Target, an acyl-CoA thioester hydrolase from Micrococcaceae (possibly a single domain of it): MITATIRPRIDDLGPAGHVHNTVLPAWFQEARHDLVEKFLTPQADNPLPLMIKEYTVTFHRELVLTPDVEIKIVVEKIGNSSFVLYEQAHQGGLLSCESRVVYIYVGSDNRPAPIPEDLRTYLKQHGAD

Starting design, a minibinder of 63 residues: NDFTVTLRVRATYDGKGRVELEPEAESDVPNLPGFSPARIERRFRRMKRRIAVRDGIDPDTLN

Predicted structure:
């Protein structure tokens, strides 16, 4: 499981003191950085062989400036060329937002390719029970 | 949970390395300020480029 702590900024707030809903995808993206970085290929024409097929973001509760937001990410599903991240944002111990991101592993032609075994093993280490 | 507003974003790739993000939102609560589906869809259309670049999936950066 991947975790991160996000401290909301004053610039993240709208006039009512609530975090803008468009900020959450950016926080999830920041939190998954280390996972995505494992896929970097130093000498390839396409050094990051991942494409997003789709994602969902579901909002349950307004987020505010404090306390800090806790992000949790697990690998929910691993296919031959795809995997799904399940992402949660908690504030004050309450689930405020969740997301699912479908990634496709691609070759140099941007077509789906099998996930390499070492990367598949890495994804399994962050699997949901 | 106070409410449920779901945004779905599907990426469409045009074979020339362009990404179209097609946001679609729905809500189980009417008239929730700040969480109108139409407003969410517009906001996410404006930020599509930033998301794709951060995930390394934005062929338009090659121009």
């Amino acid at each position: 499981m991947i975790t991160a702590t996000i401290r909301p900024r004053i610039d993240d707030l709208g006039p009512a003191g609530h975090v803008h809903n468009t900020v959450l995808p950016a926080w999830f993206q920041e939190a998954r950085h280390d996972l995505v970085e494992k896929f970097l290929t130093p000498q390839a024409d396409n050094p990051l062989p991942l494409m997003i097929k789709e994602y969902t973001v579901t909002f349950h509760r307004e987020l505010v400036l404090t306390p800090d937001v806790e992000i949790k990410i697990v690998v929910e599903k691993i296919g031959n060329s795809s995997f799904v991240l399940y992402e949660q944002a908690h504030q004050g111990g309450l689930l405020s937002c969740e997301s699912r991101v479908v990634y496709i592993y691609v070759g140099s032609d941007n077509r789906p390719a099998p996930i390499p075994e070492d990367l598949r093993t890495y994804l399994k280490q962050h699997g949901a029970d | 949970n106070d409410f449920t507003v779901t945004l779905r974003v599907r990426a469409t790739y045009d074979g020339k390395g362009r990404v179209e993000l097609e946001p679609e939102a729905e809500s189980d609560v009417p008239n929730l300020p700040g969480f109108s589906p139409a407003r969410i869809e517009r906001r996410f259309r404006r930020m599509k480029r930033r998301i794709a670049v951060r995930d390394g999936i934005d062929p338009d950066t090659l121009n």

The target site combined a strand running from Leu50 to Phe59, the following loop (His60 to Glu62), and a helical patch including Asn21, Thr22, Pro25, Gln29 and Arg32. All structures and binding outcomes described here were predicted computationally, and none was measured. Each variant was compared with the baseline, the best design up to that round.

## Round 1: R50Q

Binder Arg50, in the helix, became glutamine. Its contacts were unknown because the starting design could not be placed reliably on the target. Predicted binding was essentially unchanged. The variant's placement was equally uncertain, and the change was not kept.

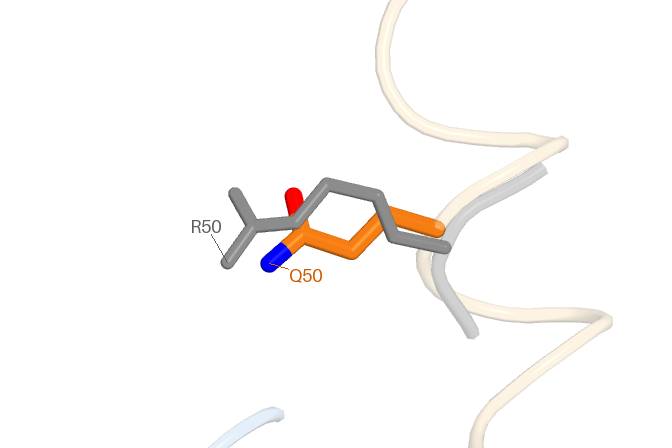
R50Q, with the old side chain in gray and the new in orange; target residues, otherwise blue, are too distant to appear. These views use one predicted model apiece and draw its polar contacts as dashes; the text goes by what most predictions agree on, which may be fewer bonds.

## Round 2: D55A

Alanine replaced Asp55, a binder helix residue with no assignable partners. The predicted effect was neutral, and the baseline stood. Ala55 only grazed target Met51, perhaps too lightly to matter.

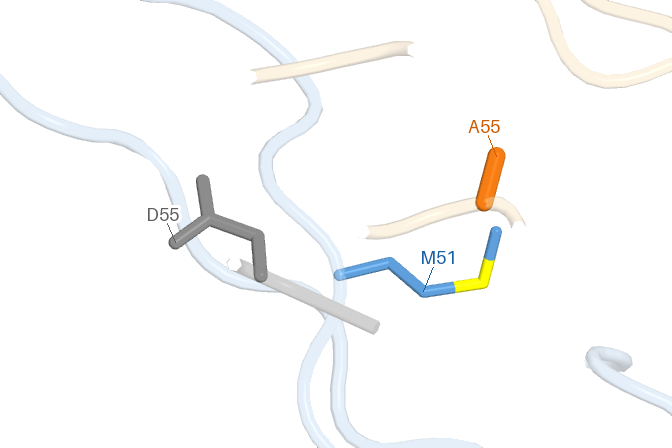
D55A near target Met51, with the old binder superimposed on the new pose.

## Round 3: N1W

The binder's N-terminal Asn1, whose contacts were also undefined, became tryptophan. This was predicted to diminish binding and was dropped. No dependable model of the complex emerged to explain the loss.

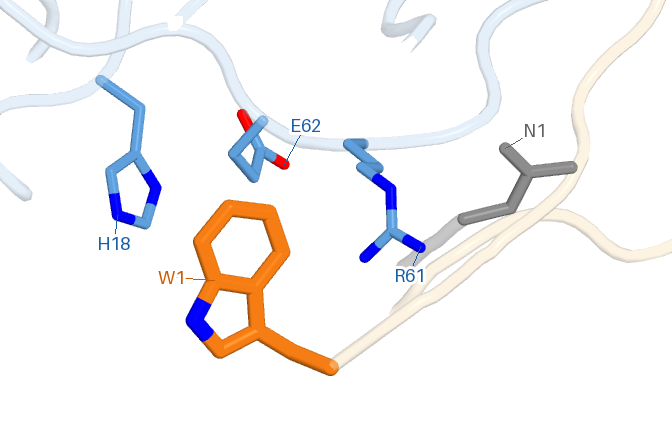
N1W with target His18, Arg61 and Glu62, the old binder overlaid on the new pose.

## Round 4: I57M

Binder Ile57, a loop residue without established contacts, was changed to methionine. Expected affinity stayed level, so isoleucine remained. Met57 rested against target Ile52, a hydrophobic contact that apparently added little.

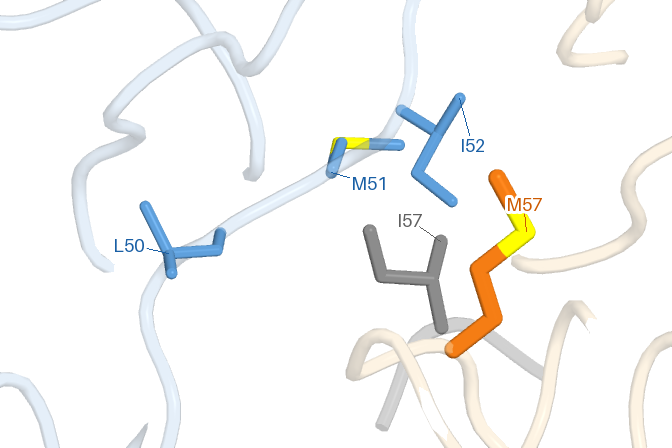
I57M beside target Leu50, Met51 and Ile52.

## Round 5: N1S

Serine replaced Asn1 of the still unplaced starting binder. The variant was predicted to bind about as well and was set aside. Ser1 made only marginal contact with target His60.

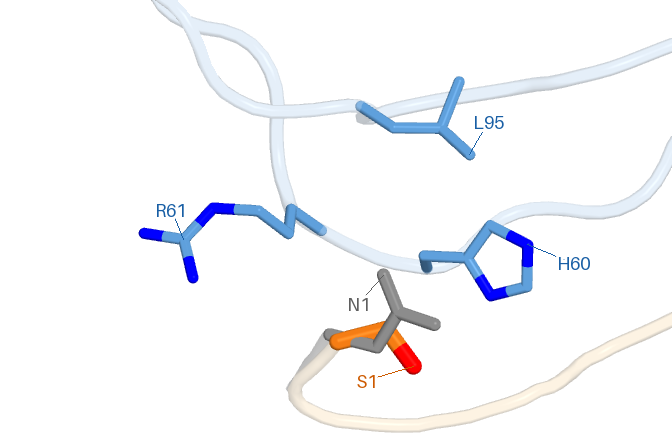
N1S with target His60, Arg61 and Leu95.

## Round 6: R43I and R54S

Two binder helix arginines with unknown partners were changed together, Arg43 to isoleucine and Arg54 to serine. The predicted gain was large, and this variant became the baseline. Ile43 nestled against target Asn21, Thr22 and Phe59, while Ser54 met target Ile52. Long, charged side chains probably suited the nonpolar surfaces of Phe59 and Ile52 poorly, although neither change could be credited separately.

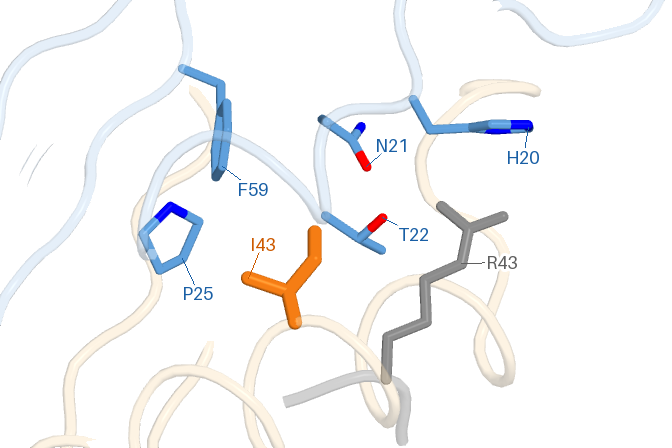
R43I among target His20, Asn21, Thr22, Pro25 and Phe59.

## Round 7: R10H and M47H

Histidine replaced both Arg10 in the binder strand, which formed a salt bridge with target Glu54, and Met47 in the binder helix, which lay against target Tyr55, Thr56 and Val57. The pair was expected to reduce affinity sharply and was discarded. The binder lost its defined placement, possibly through removal of the charge pair, the flexible hydrophobic side chain, or both.

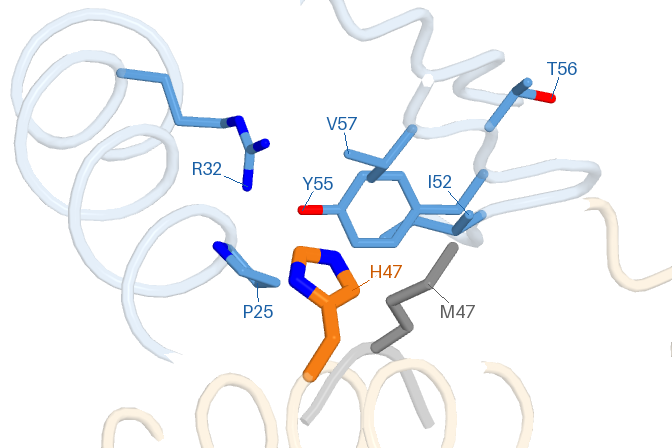
M47H overlaid on the earlier pose, with target residues including Tyr55, Thr56 and Val57.

## Round 8: L7R

Binder Leu7, which hydrogen-bonded backbone to backbone with target Val57 and leaned on target Phe59, became arginine. The predicted effect was strongly negative, and leucine stayed. The complex could no longer be modelled with confidence, suggesting that this strand position beside an aromatic ring accommodated charge poorly.

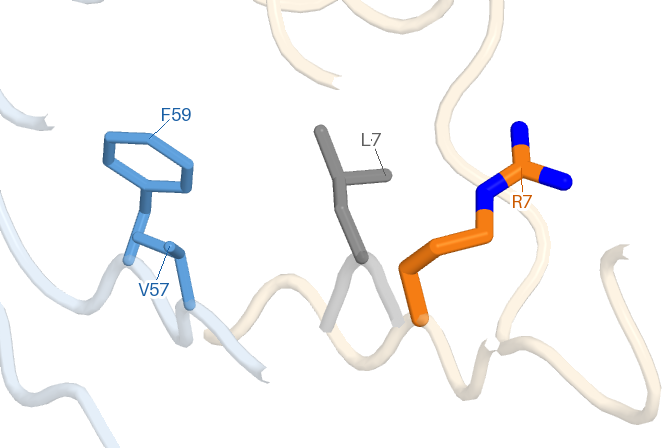
L7R superimposed on the earlier pose, beside target Val57 and Phe59.

## Round 9: F35E and R42N

In the binder, loop residue Phe35 became glutamate and helix residue Arg42 became asparagine. The former had contacted target Asn21 and Phe59, the latter target Thr22. The variant was predicted to bind far worse and was rejected. Its position on the target was unresolved. Trading an aromatic ring for a carboxylate near Phe59 was a plausible cause, but R42N may have contributed.

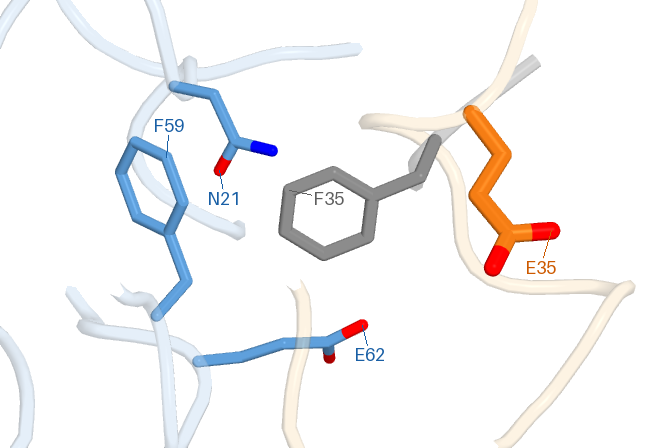
F35E with target Asn21, Phe59 and Glu62.

## Round 10: V9N

Asparagine replaced Val9 of the binder strand, whose backbone paired with that of target Tyr55. A large predicted loss followed, leaving the baseline in place. No reliable binding arrangement remained. Asparagine favors strand geometry much less than valine does and may have destabilized the pairing.

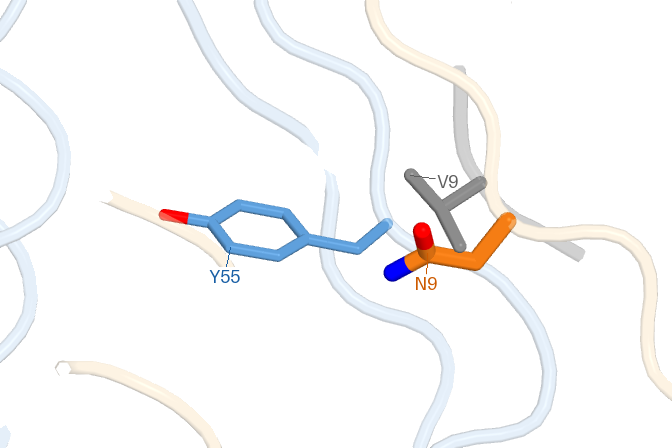
V9N overlaid on the earlier pose, next to target Tyr55.

## Round 11: R50Q

Glutamine again replaced binder Arg50, which now contacted target Ala26, Gln29 and Tyr55 and hydrogen-bonded to Gln29. The change was predicted to boost binding and joined the baseline. Gln50 sat against target Pro25, Gln29 and Tyr55, with hydrogen bonds to Arg32, Tyr55 and the Pro25 backbone. Elsewhere, binder Arg39 reached target Thr22, and binder Ser54 hydrogen-bonded to the target Leu50 backbone.

A neutral amide, which both donates and accepts hydrogen bonds, probably suited the neighborhood of Arg32 better than another positive charge. The contrast with round 1 suggested that this mattered only once the helix was seated.

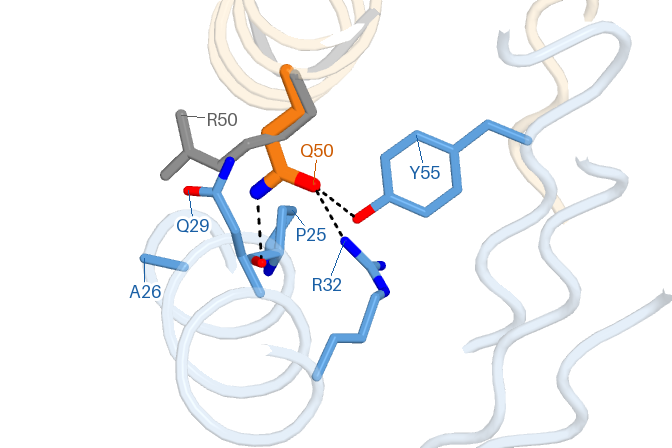
R50Q among target Pro25, Ala26, Gln29, Arg32 and Tyr55.

## Round 12: D55A

Alanine again replaced binder Asp55, which now touched target Met51 and hydrogen-bonded to the target Ile52 backbone. This was expected to enhance affinity and was carried forward. Ala55 gave up the hydrogen bond but stayed against Met51, and binder Tyr13 gained packing with Ile52. A small, uncharged, helix-favoring residue likely fitted this hydrophobic spot better, an advantage not apparent in the poorly anchored design of round 2.

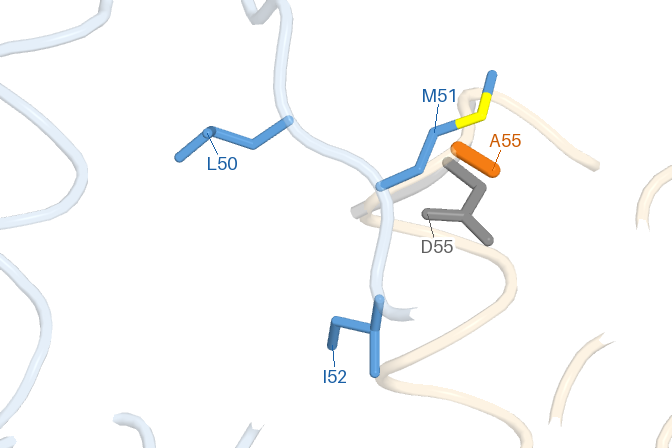
D55A beside target Leu50, Met51 and Ile52.

## Round 13: N1S and R39E

Binder Asn1, hydrogen-bonded to target His60, became serine, and binder Arg39 became glutamate. From the helix, Arg39 had contacted target His20, Asn21 and Thr22, hydrogen-bonding to Asn21. Predicted binding hardly moved, and neither change was kept. Ser1 merely brushed target His60 and Arg61, Glu39 skimmed Thr22, and binder Arg46 lost its packing with Thr22. These polar contacts seemed dispensable, unless the changes offset each other.

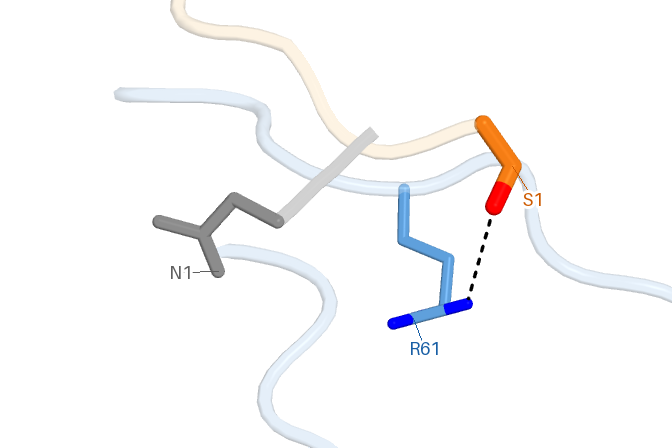
N1S near target Arg61, with the old binder superimposed on the new pose.

## Round 14: F3Y

Tyrosine replaced binder Phe3, a loop residue that lay along target Phe59 to Glu62 and hydrogen-bonded through its backbone to His60. There was no clear predicted gain or loss, so phenylalanine remained. Tyr3 preserved those contacts and added hydrogen bonds to Glu62, while binder Arg10 and Arg46 lost packing with target Glu54 and Thr22, respectively. Those losses, or the cost of desolvating the hydroxyl, may have cancelled any benefit.

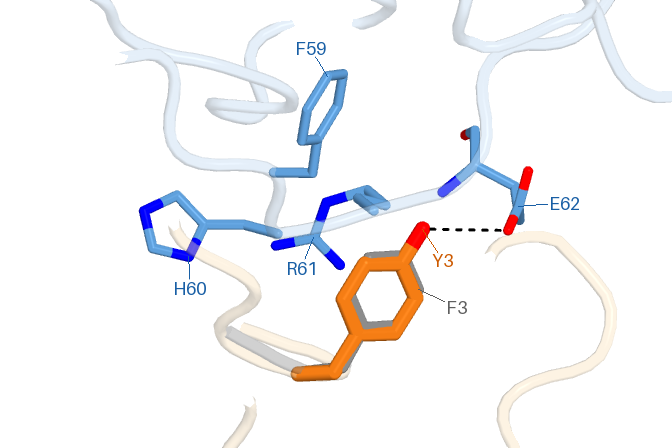
F3Y alongside target Phe59, His60, Arg61 and Glu62.

## Round 15: R46K

Arg46 in the binder helix, which touched target Thr22 and hydrogen-bonded to its backbone, became lysine. Expected affinity was similar, and the baseline was retained. Lys46 contacted target Thr22 and Pro25 without that bond, and the backbone of binder Ala11 gained a hydrogen bond to target Lys53. Either long, basic side chain appeared adequate.

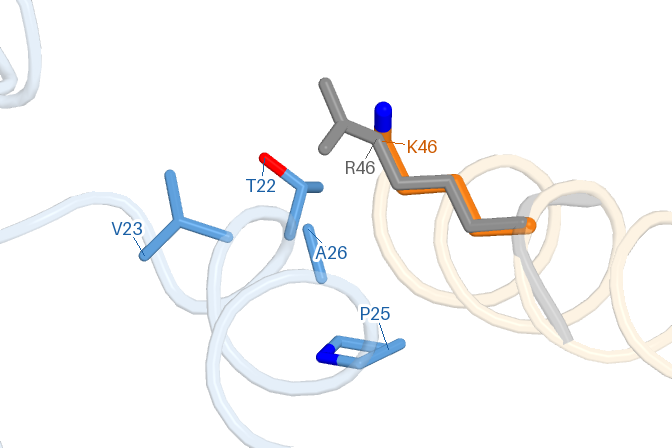
R46K with target Thr22, Val23, Pro25 and Ala26.

## Round 16: V5H and A55I

Binder strand residue Val5, backbone-paired with target Phe59, became histidine, and binder Ala55, against target Met51, became isoleucine. Together they were predicted to diminish binding greatly and were dropped. Both positions kept their contacts, and new ones appeared, including a salt bridge from binder Arg8 to target Glu54. However, binder Asn1 and Asp2 lost their hydrogen bonds to target His60. A loosened N-terminus may have contributed, but the changes' effects could not be separated.

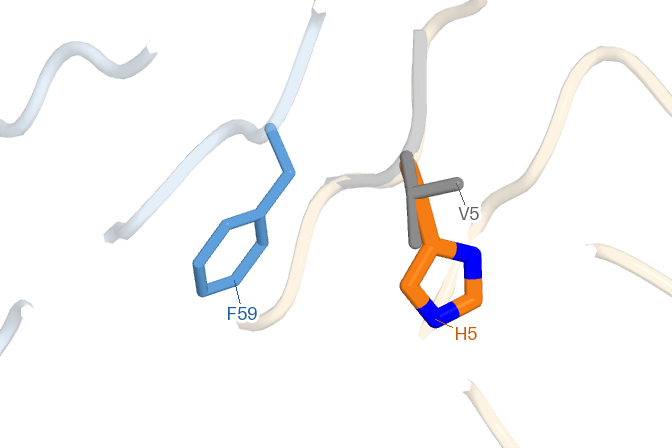
V5H next to target Phe59.

## Round 17: A55V

Binder Ala55, in contact with target Met51, was changed to valine alone. The variant was predicted to bind worse, and alanine stayed. Val55 still met Met51, but binder Ser54 lost its hydrogen bond to the target Leu50 backbone. A bulkier, β-branched residue may have disturbed this end of the helix, as isoleucine might also have done in round 16.

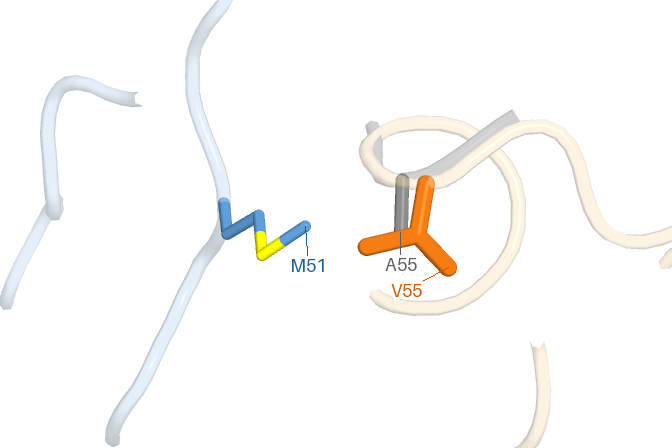
A55V next to target Met51.

## Round 18: F3H

Histidine took the place of binder Phe3, which lay against target Phe59 to Glu62. The predicted effect was negative, and the change was discarded. His3 scarcely reached Phe59 and His60, and binder Asn1 and Asp2 lost their bonds to His60. The larger, less polar ring of phenylalanine or tyrosine probably held the N-terminus in place.

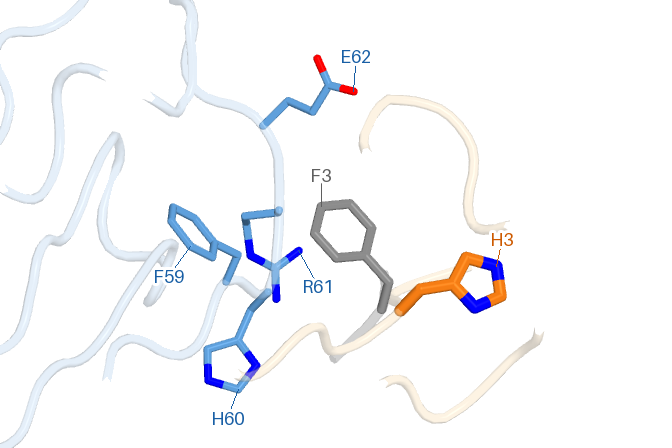
F3H alongside target Phe59, His60, Arg61 and Glu62.

## Round 19: V5S

Serine replaced binder Val5, the backbone partner of target Phe59. The change was expected to reduce affinity and was not adopted. Backbone pairing persisted, but binder Ile43 lost contact with target Asn21. Valine may have supported the strand and its packing against the helix better than the more polar serine or histidine.

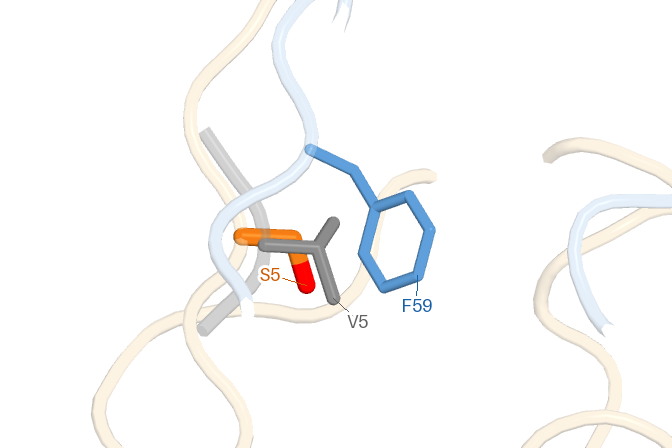
V5S next to target Phe59.

## Final design and site preferences

The highest-ranked variant was that of round 12: NDFTVTLRVRATYDGKGRVELEPEAESDVPNLPGFSPARIERIFRRMKRQIAVSAGIDPDTLN

It carried R43I, R50Q, R54S and D55A, had a confidently modelled interface, and was predicted to bind far better than the starting design.

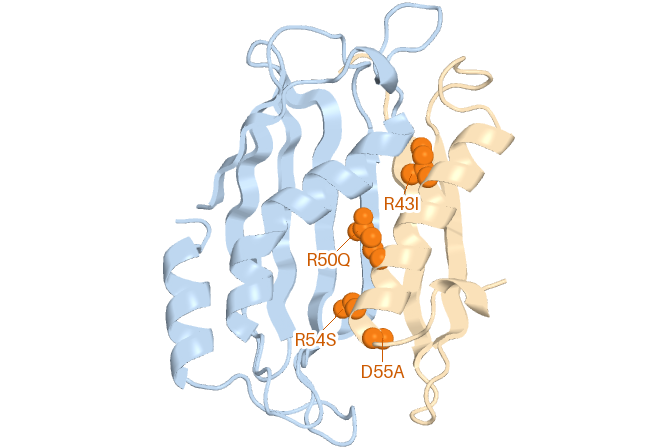
The final complex, with the target in pale blue, the binder in pale orange and side chains differing from the start as orange spheres.

The predictions favored a binder that paired a strand with the target's own and laid a helix beside it. Binder Val5, Leu7, Val9 and Ala11 formed backbone hydrogen bonds with target Phe59, Val57, Tyr55 and Lys53, respectively. Hydrophobic residues were preferred at positions 5, 7 and 9, even where the contact ran through the backbone alone. Position 3 was best served by phenylalanine or tyrosine against the target's His60 loop.

Along the binder helix, the favored combination was isoleucine at 43 with serine at 54, a neutral amide at 50 near target Arg32, and alanine at 55 against target Met51. Retaining binder Arg10, Phe35, Arg42 and Met47 also appeared prudent, although they were tested only in pairs. Serine at 1, glutamate at 39 and lysine at 46 were tolerated.

The predictions argued against polar or charged residues at binder positions 5, 7 and 9, histidine at 3, the arginine pair at 43 and 54, and acidic or β-branched residues at 55. An extra hydrogen bond did not by itself ensure better predicted binding.